# A minibinder against a cyanobacterial MpsC domain

The binder covered a mostly helical surface, where aromatic and aliphatic side chains lay among charged and polar ones. That surface belonged to the Na+-translocating membrane potential-generating system MpsC domain-containing protein from Cyanophyceae.

Target sequence: MSDNSEINTYPTAGQLERTLAQNIKALYREWFGSQPSQVDCHLLGNKIVILVKDVITPIEQLLLTTESFDLLVQIREVIDQVIRPKLQQLVEEISQVEVIKCLYNTALEYSYVGAILLLANPPTIRPTSKLGQNKD

The starting design was an 81-residue minibinder that met the target with its second and third helices.

Starting sequence: MEDEDEELRERIMRELEDMDPEEAAEEVGEELKSAFARLEYYAERAAEDEESEEEIRYLIRKIKVLAEILEELEEAAEEEQ

Modelled complex:
């Protein structure tokens, strides 16, 4: 007889958020040889909000110094074209829930990417004690 | 030119012809990573060498084509699942 049939092997919301942030940083390193300075991920029910700071890649920084603005626009488009679906894949893999909508926007002037992913269902997570939480 | 882009796309698609979409997407993903690495290499030298700028323009074109193909393949793989 197992008393732990409901043992929480699932991540907490915070653990899921940190795992996702770590994988997003790794994604940037793998593809562009850089790492954003900060990745914030927030699980909000059936939504995940992702904020990526310092997204300008070494490639883009170099293109700015050569004043190749046409190329800069083109490379940012393909960078986002690659990253956006990879973010969706990471969220699906880590949350174990299908993403039904991804809102994705790059504010290159501020070196920022923001994304909101709507999930088919809230992910399965291990609850945290609300008495011990100091937020909301 | 547009003719060069279309020939590049056709060459890439021909190499993927016998793969299922999931296998093809993995192959294209590896080609994309390689292209970004080469792009960085030439971008570091662009101020010193005009030939590097020509390579950069070629690589950006190739990356754009590969990224378009990758998105198509990933959509195809999802439809089969």
């Amino acid at each position: 007889m197992s008393d732990n049939s409901e043992i929480n092997t699932y991540p907490t919301a915070g653990q899921l958020e940190r795992t996702l942030a770590q994988n997003i940083k790794a994604l940037y390193r793998e593809w562009f040889g850089s790492q954003p300075s900060q990745v914030d991920c927030h699980l909000l029910g059936n939504k995940i909000v992702i904020l990526v700071k310092d997204v300008i890649t070494p490639i883009e920084q170099l293109l700015l110094t050569t004043e190749s603005f046409d190329l800069l626009v083109q490379i940012r488009e393909v960078i986002d074209q690659v990253i956006r679906p990879k973010l969706q894949q990471l969220v699906e893999e880590i949350s174990q829930v299908e993403v039904i909508k991804c809102l994705y926007n790059t504010a290159l002037e501020y070196s920022y990417v923001g994304a909101i992913l709507l999930l088919a269902n809230p992910p399965t997570i291990r609850p945290t004690s609300k008495l011990g939480q100091n937020k909301d | 030119m547009e003719d060069e882009d279309e020939e590049l796309r056709e060459r890439i698609m021909r190499e993927l012809e016998d793969m299922d979409p999931e296998e093809a997407a993995e192959e294209v993903g590896e080609e994309l990573k390689s292209a970004f690495a080469r792009l960085e290499y030439y971008a570091e030298r662009a101020a010193e060498d005009e030939e590097s700028e020509e390579e950069i323009r070629y690589l950006i074109r190739k990356i754009k084509v590969l990224a378009e193909i990758l998105e198509e393949l990933e959509e195809a793989a999802e439809e089969e699942q």

All complexes were modeled, so both structures and binding outcomes were predictions, not measurements. Each mutant was made from the template, the best design up to that point, and compared with it. Substitutions always refer to the binder.

## 1. L32->M, F36->Q and E68->K

On helix 2, L32 rested on target W31, and F36 on target F32 and I79. On helix 3, E68 grazed target Q81. Predicted affinity fell sharply after the three substitutions, and the mutant could not be placed reliably on the target. Putting polar glutamine into a hydrophobic patch was a plausible cause, although no substitution was isolated.

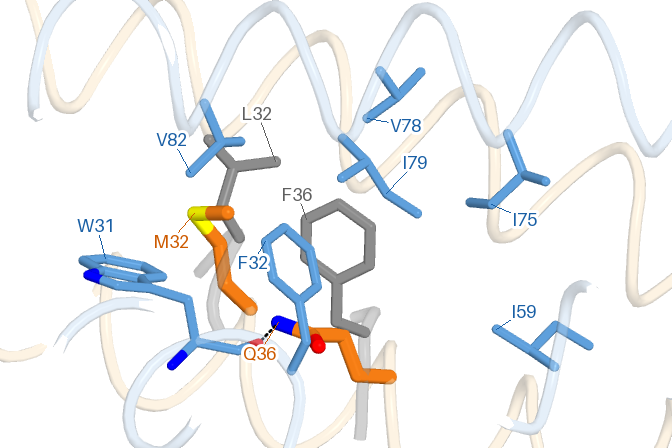
F36->Q and L32->M, with old side chains gray, new ones orange, and target residues, including W31, F32 and I79, blue. The close-ups each come from a single predicted structure, whose polar contacts are dashed; only those that persist from model to model count as bonds in the text.

## 2. E68->D

E68 only brushed target Q81. Shortening it to aspartate was predicted to make the binder stick more tightly, and this mutant became the template. D68 formed a hydrogen bond with Q81, suggesting that the shorter side chain held the same carboxylate in a more useful position.

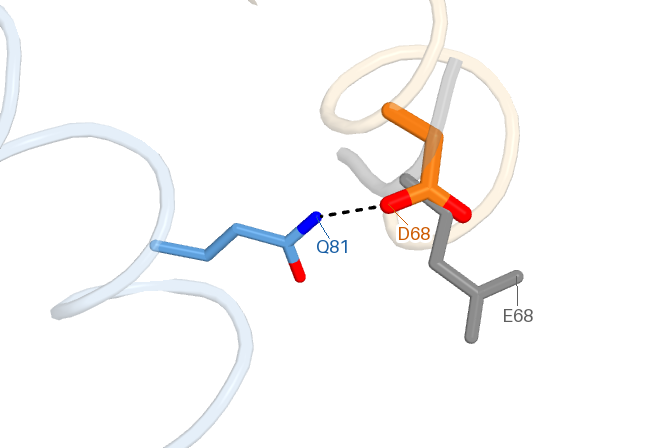
E68->D beside target Q81.

## 3. K33->N

K33, on helix 2, lay against target E30 and W31 and formed a salt bridge with E30. Our model estimated that asparagine greatly diminished binding. N33 scarcely reached either residue, and contacts gained elsewhere did not compensate. The position seemed to need length and positive charge.

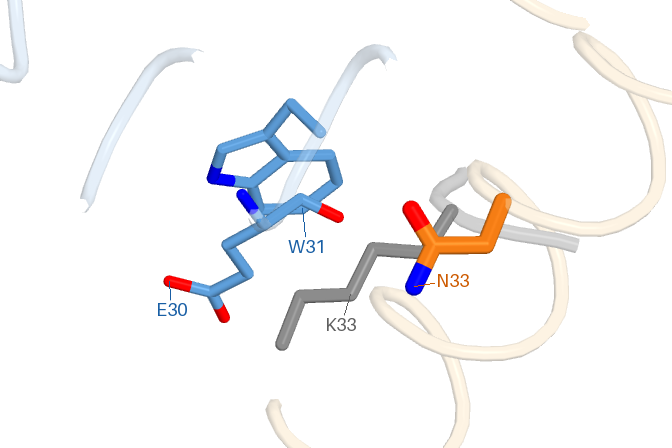
K33->N with target E30 and W31.

## 4. L32->I

L32 leaned on target W31. Computed affinity increased with isoleucine, which was carried forward. I32 still met W31, while binder E44 gained contact with target L62. The branch nearer the backbone may have fitted the tryptophan better, though the contacts did not establish why.

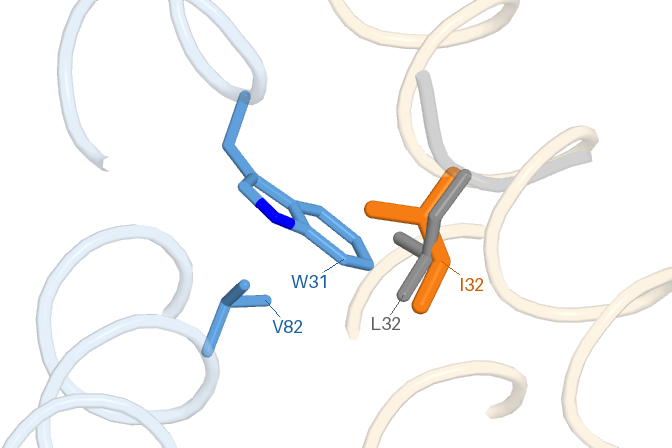
L32->I near target W31 and V82.

## 5. K33->R

K33 paired with target E30 and lay along target W31. With arginine, the binder was expected to stick about as before, so the template kept lysine. R33 preserved both the salt bridge and the packing, which suggested that either long, positive side chain would serve.

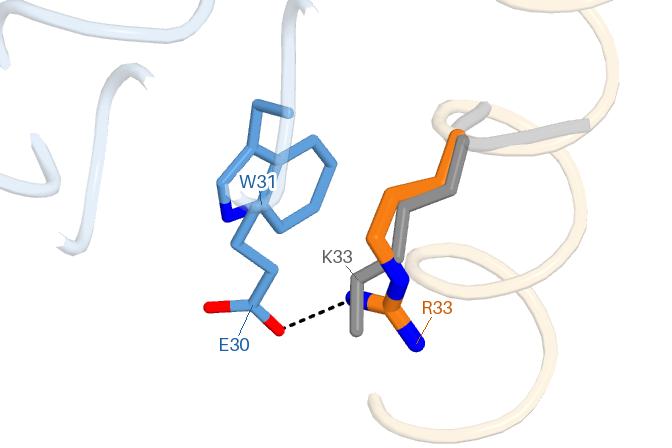
K33->R with target E30 and W31.

## 6. K64->M

K64, on helix 3, sat against target V78. The model estimated that methionine diminished binding. M64 still touched V78, but binder F36, E44 and E53 lost contact with target V78, L62 and L71, respectively, while new contacts formed at target P58 and I59. The binder may have shifted, but there was no clear local explanation.

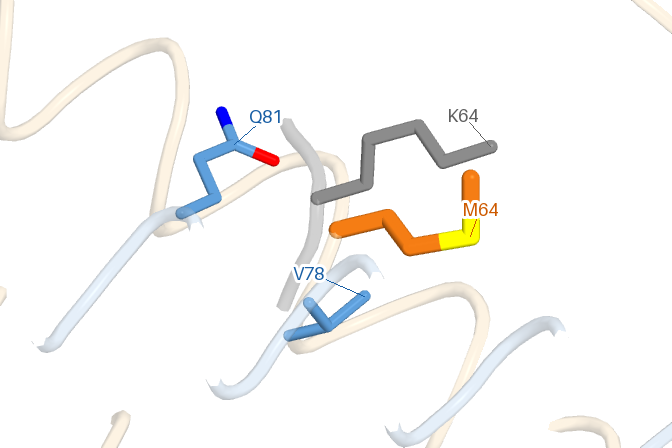
K64->M near target V78 and Q81.

## 7. K33->R, E44->F and E74->L

K33 engaged target E30 and W31, and E44 on helix 2 touched target L62. E74 on helix 3 made a salt bridge to target K86 and a hydrogen bond to target Q89. Predicted affinity dropped far below the template's.

R33 kept the lysine's contacts, F44 hardly reached L62, and L74 exchanged its polar partners for contact with target P85. Since arginine alone had been neutral, the other substitutions were the likelier cause, perhaps through loss of the K86 pairing.

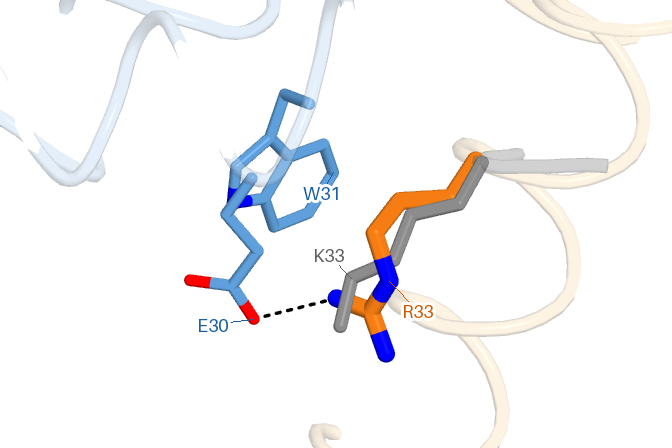
K33->R, one substitution in this mutant, with target E30 and W31.

## 8. R57->H

R57, on helix 3, formed a salt bridge with target D70 and lay across target L71. Histidine was predicted to make the binder stick less tightly. H57 only skimmed target L71 and Q74, and binder A43 and E53 lost contacts too. The short, largely uncharged ring probably lacked the reach to replace arginine.

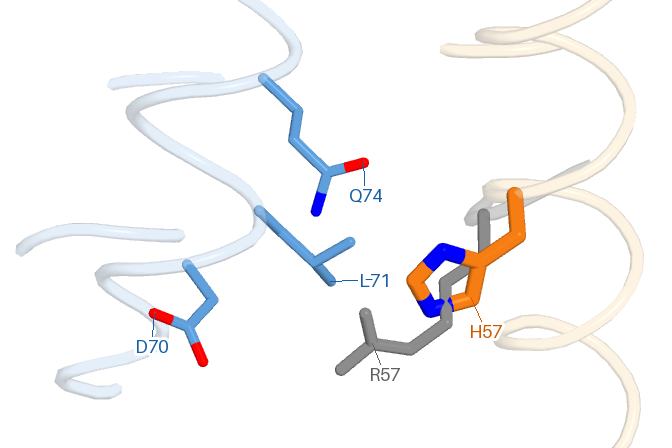
R57->H with target D70, L71 and Q74.

## 9. E44->N

E44 rested on target L62. By the model's estimate, asparagine left binding essentially unchanged, and it was not adopted. N44 made only glancing contact with L62, so this packing between a polar side chain and a leucine apparently contributed little.

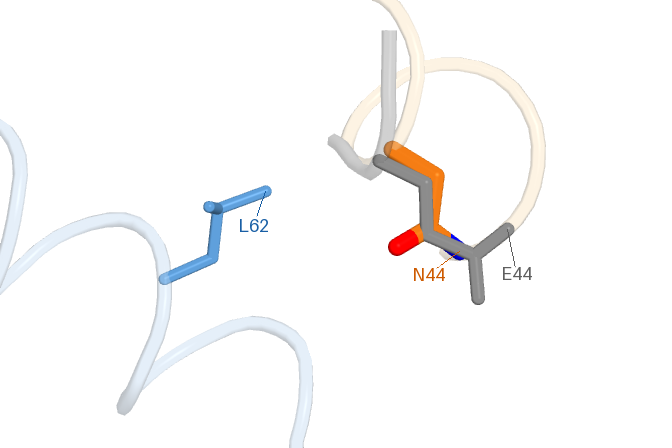
E44->N beside target L62.

## 10. K33->R, F36->P and K64->H

K33 met target E30 and W31, F36 nestled among target F32, I59, V78, I79 and V82, and K64 touched V78. Modeled affinity decreased. R33 preserved its contacts and H64 formed hydrogen bonds with target Q81, but P36 retained only F32. Proline removed the aromatic ring and tends to disturb helices, making it a likely but unproven cause.

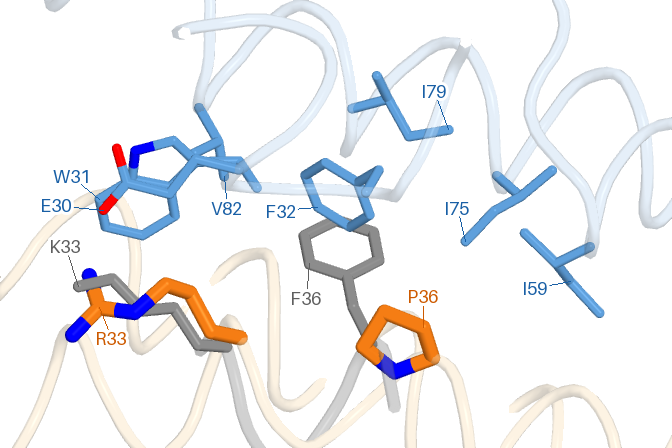
F36->P and K33->R with target residues including E30, W31, F32 and I79.

## 11. F36->L

F36 spanned target F32, I59, V78, I79 and V82. With leucine as the only change, the binder was expected to hold less tightly. L36 touched target W31 and F32 but lost the aliphatic partners. Hydrophobicity alone seemed insufficient without the reach of the phenyl ring.

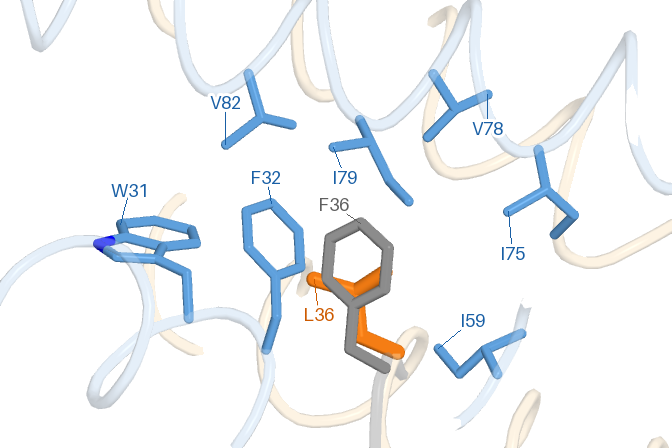
F36->L among target W31, F32, I59, I75, V78, I79 and V82.

## 12. R61->A

R61, on helix 3, had no lasting contact with the target. Our model estimated that alanine did not appreciably change binding, and the template stayed. A61 also found no partner, consistent with a position outside the interface.

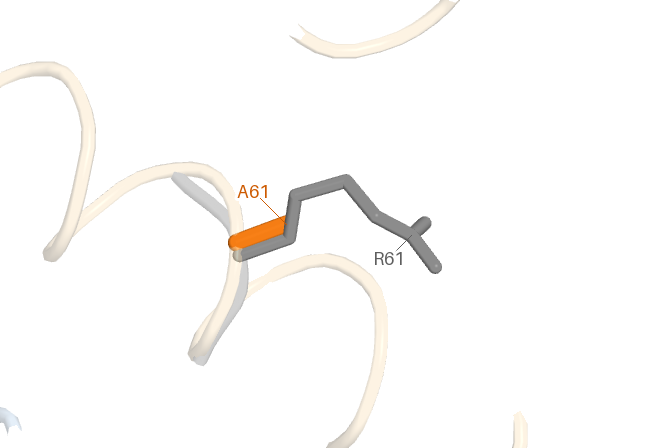
R61->A, with no target residue near enough to draw.

## 13. D68->N

D68 was hydrogen-bonded to target Q81. Predicted affinity was maintained with asparagine, and aspartate remained in the template. N68 kept the bond, implying that a short polar side chain mattered more here than negative charge.

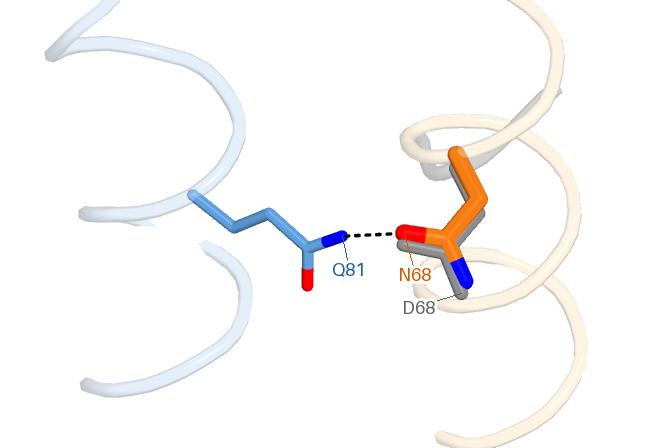
D68->N beside target Q81.

## 14. E71->W

E71, on helix 3, lacked a stable partner on the target. With tryptophan, the binder was predicted to stick much as before, and the substitution was set aside. W71 settled against target P85, but this added hydrophobic contact apparently brought no net benefit.

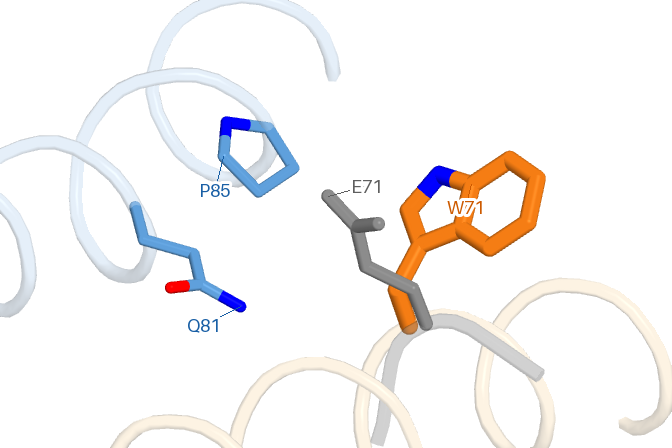
E71->W near target Q81 and P85.

## 15. L39->W

L39, on helix 2, pressed against target I75. The model estimated that tryptophan severely diminished binding. W39 touched target I59 and I75, while binder E40 and E44 lost their contacts with target I59 and L62. The bulky ring probably propped this end of the helix away from the target.

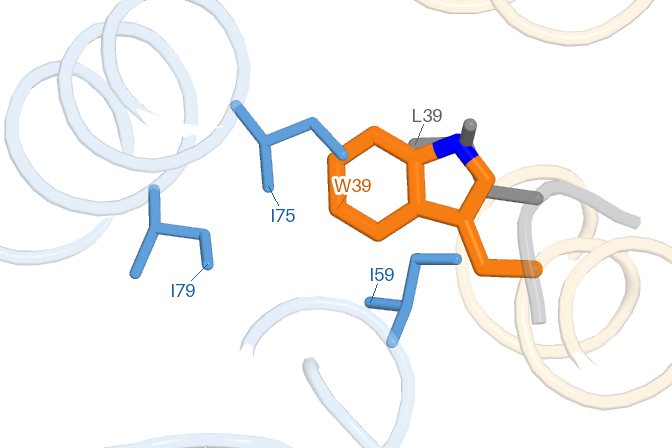
L39->W with target I59, I75 and I79.

## 16. E53->Q

E53, on helix 3, lay against target L71. Computed affinity held roughly level with glutamine, leaving the template unchanged. Q53 had no persistent contact, and binder R57 lost its salt bridge to target D70. Both interactions therefore looked dispensable, so the cost of R57->H may have come more from lost arginine packing than from lost charge.

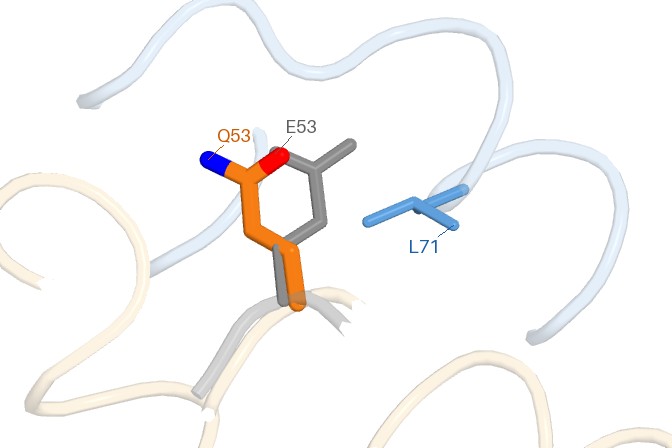
E53->Q beside target L71.

## 17. L8->M, K33->R and E40->N

L8, on helix 1, made no sustained target contact. K33 engaged target E30 and W31, and E40, on helix 2, rested on target I59. Together the substitutions were predicted to make the binder stick more tightly, and all three entered the template.

M8 stayed out of contact, R33 kept the lysine's partners, and N40 formed a hydrogen bond to the backbone of target F32. Binder A43, E48 and I56 gained contact with target P58, T66 and I59, respectively, while packing against target L62 and between binder F36 and target V78 was lost. A neutral amide may have suited these hydrophobic surroundings better than a carboxylate, but E40->N was never tested alone.

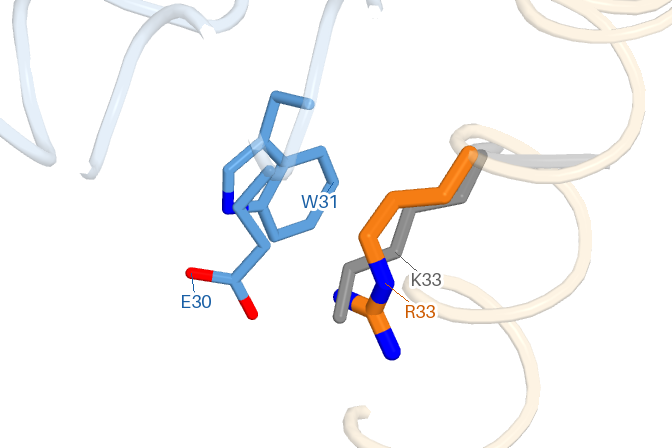
The K33->R substitution of this mutant, beside target E30 and W31.

## 18. G29->Q, L39->A and K64->R

G29, on helix 2, grazed target W31, and L39 touched target I59. K64 lay on target V78 and was hydrogen-bonded to target Q81. Our model estimated that the combination diminished binding.

Q29 met W31 and formed a hydrogen bond with target K86, and R64 traded the Q81 bond for a salt bridge to target E77. However, A39 hardly reached I59, and binder E48, L70 and E71 lost interactions. The new polar bonds may not have repaid the lost packing, though individual effects could not be separated.

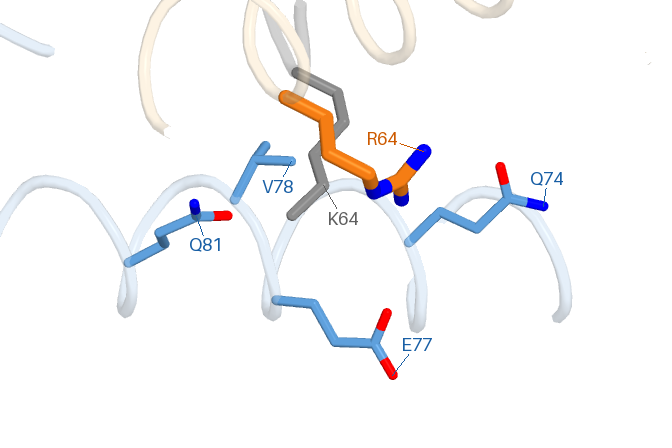
K64->R with target Q74, E77, V78 and Q81.

## 19. F36->L

In the updated template, F36 contacted target F32, I75 and I79. Predicted affinity decreased with leucine. L36 retained only F32, and the hydrogen bond from binder N40 moved from the backbone of target F32 to that of target I59. As in mutant 11, leucine seemed too small to span the patch.

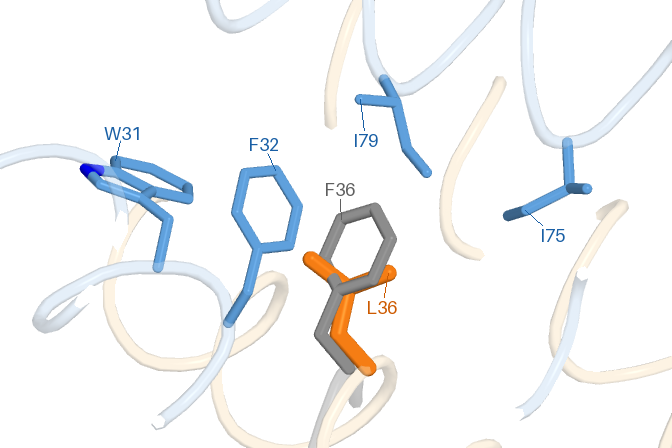
F36->L with target W31, F32, I75 and I79.

## The best design and what the target favored

Mutant 17 was the best design, carrying L8->M, L32->I, K33->R, E40->N and E68->D. It was predicted to bind far better than the starting design, and its interface was modeled with confidence.

Final sequence: MEDEDEEMRERIMRELEDMDPEEAAEEVGEEIRSAFARLNYYAERAAEDEESEEEIRYLIRKIKVLADILEELEEAAEEEQ

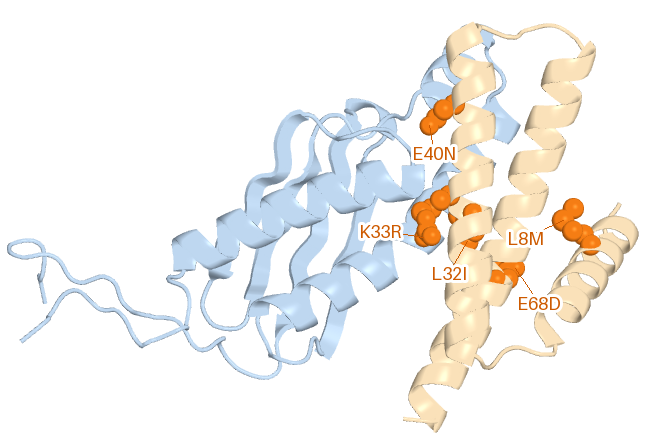
The whole final complex, with the target pale blue, the binder pale orange and side chains that differ from the start as orange spheres.

On binder helix 2, the predictions favored closely fitted hydrophobic side chains: isoleucine at 32 against target W31, phenylalanine at 36 among target F32, I75 and I79, and leucine at 39 beside target I59. Position 33 did best with lysine or arginine reaching target E30. Asparagine at 40 was favored as part of a combination.

On helix 3, they favored arginine over histidine at 57, lysine over methionine at 64, and a short hydrogen-bonding residue at 68 facing target Q81. Keeping binder E74 opposite target K86 looked prudent, though it was not tested separately. Binder positions 44, 53, 61 and 71 tolerated the single substitutions tried. The predictions argued most clearly against a short neutral residue at 33, loss of the aromatic ring at 36, and tryptophan's bulk at 39.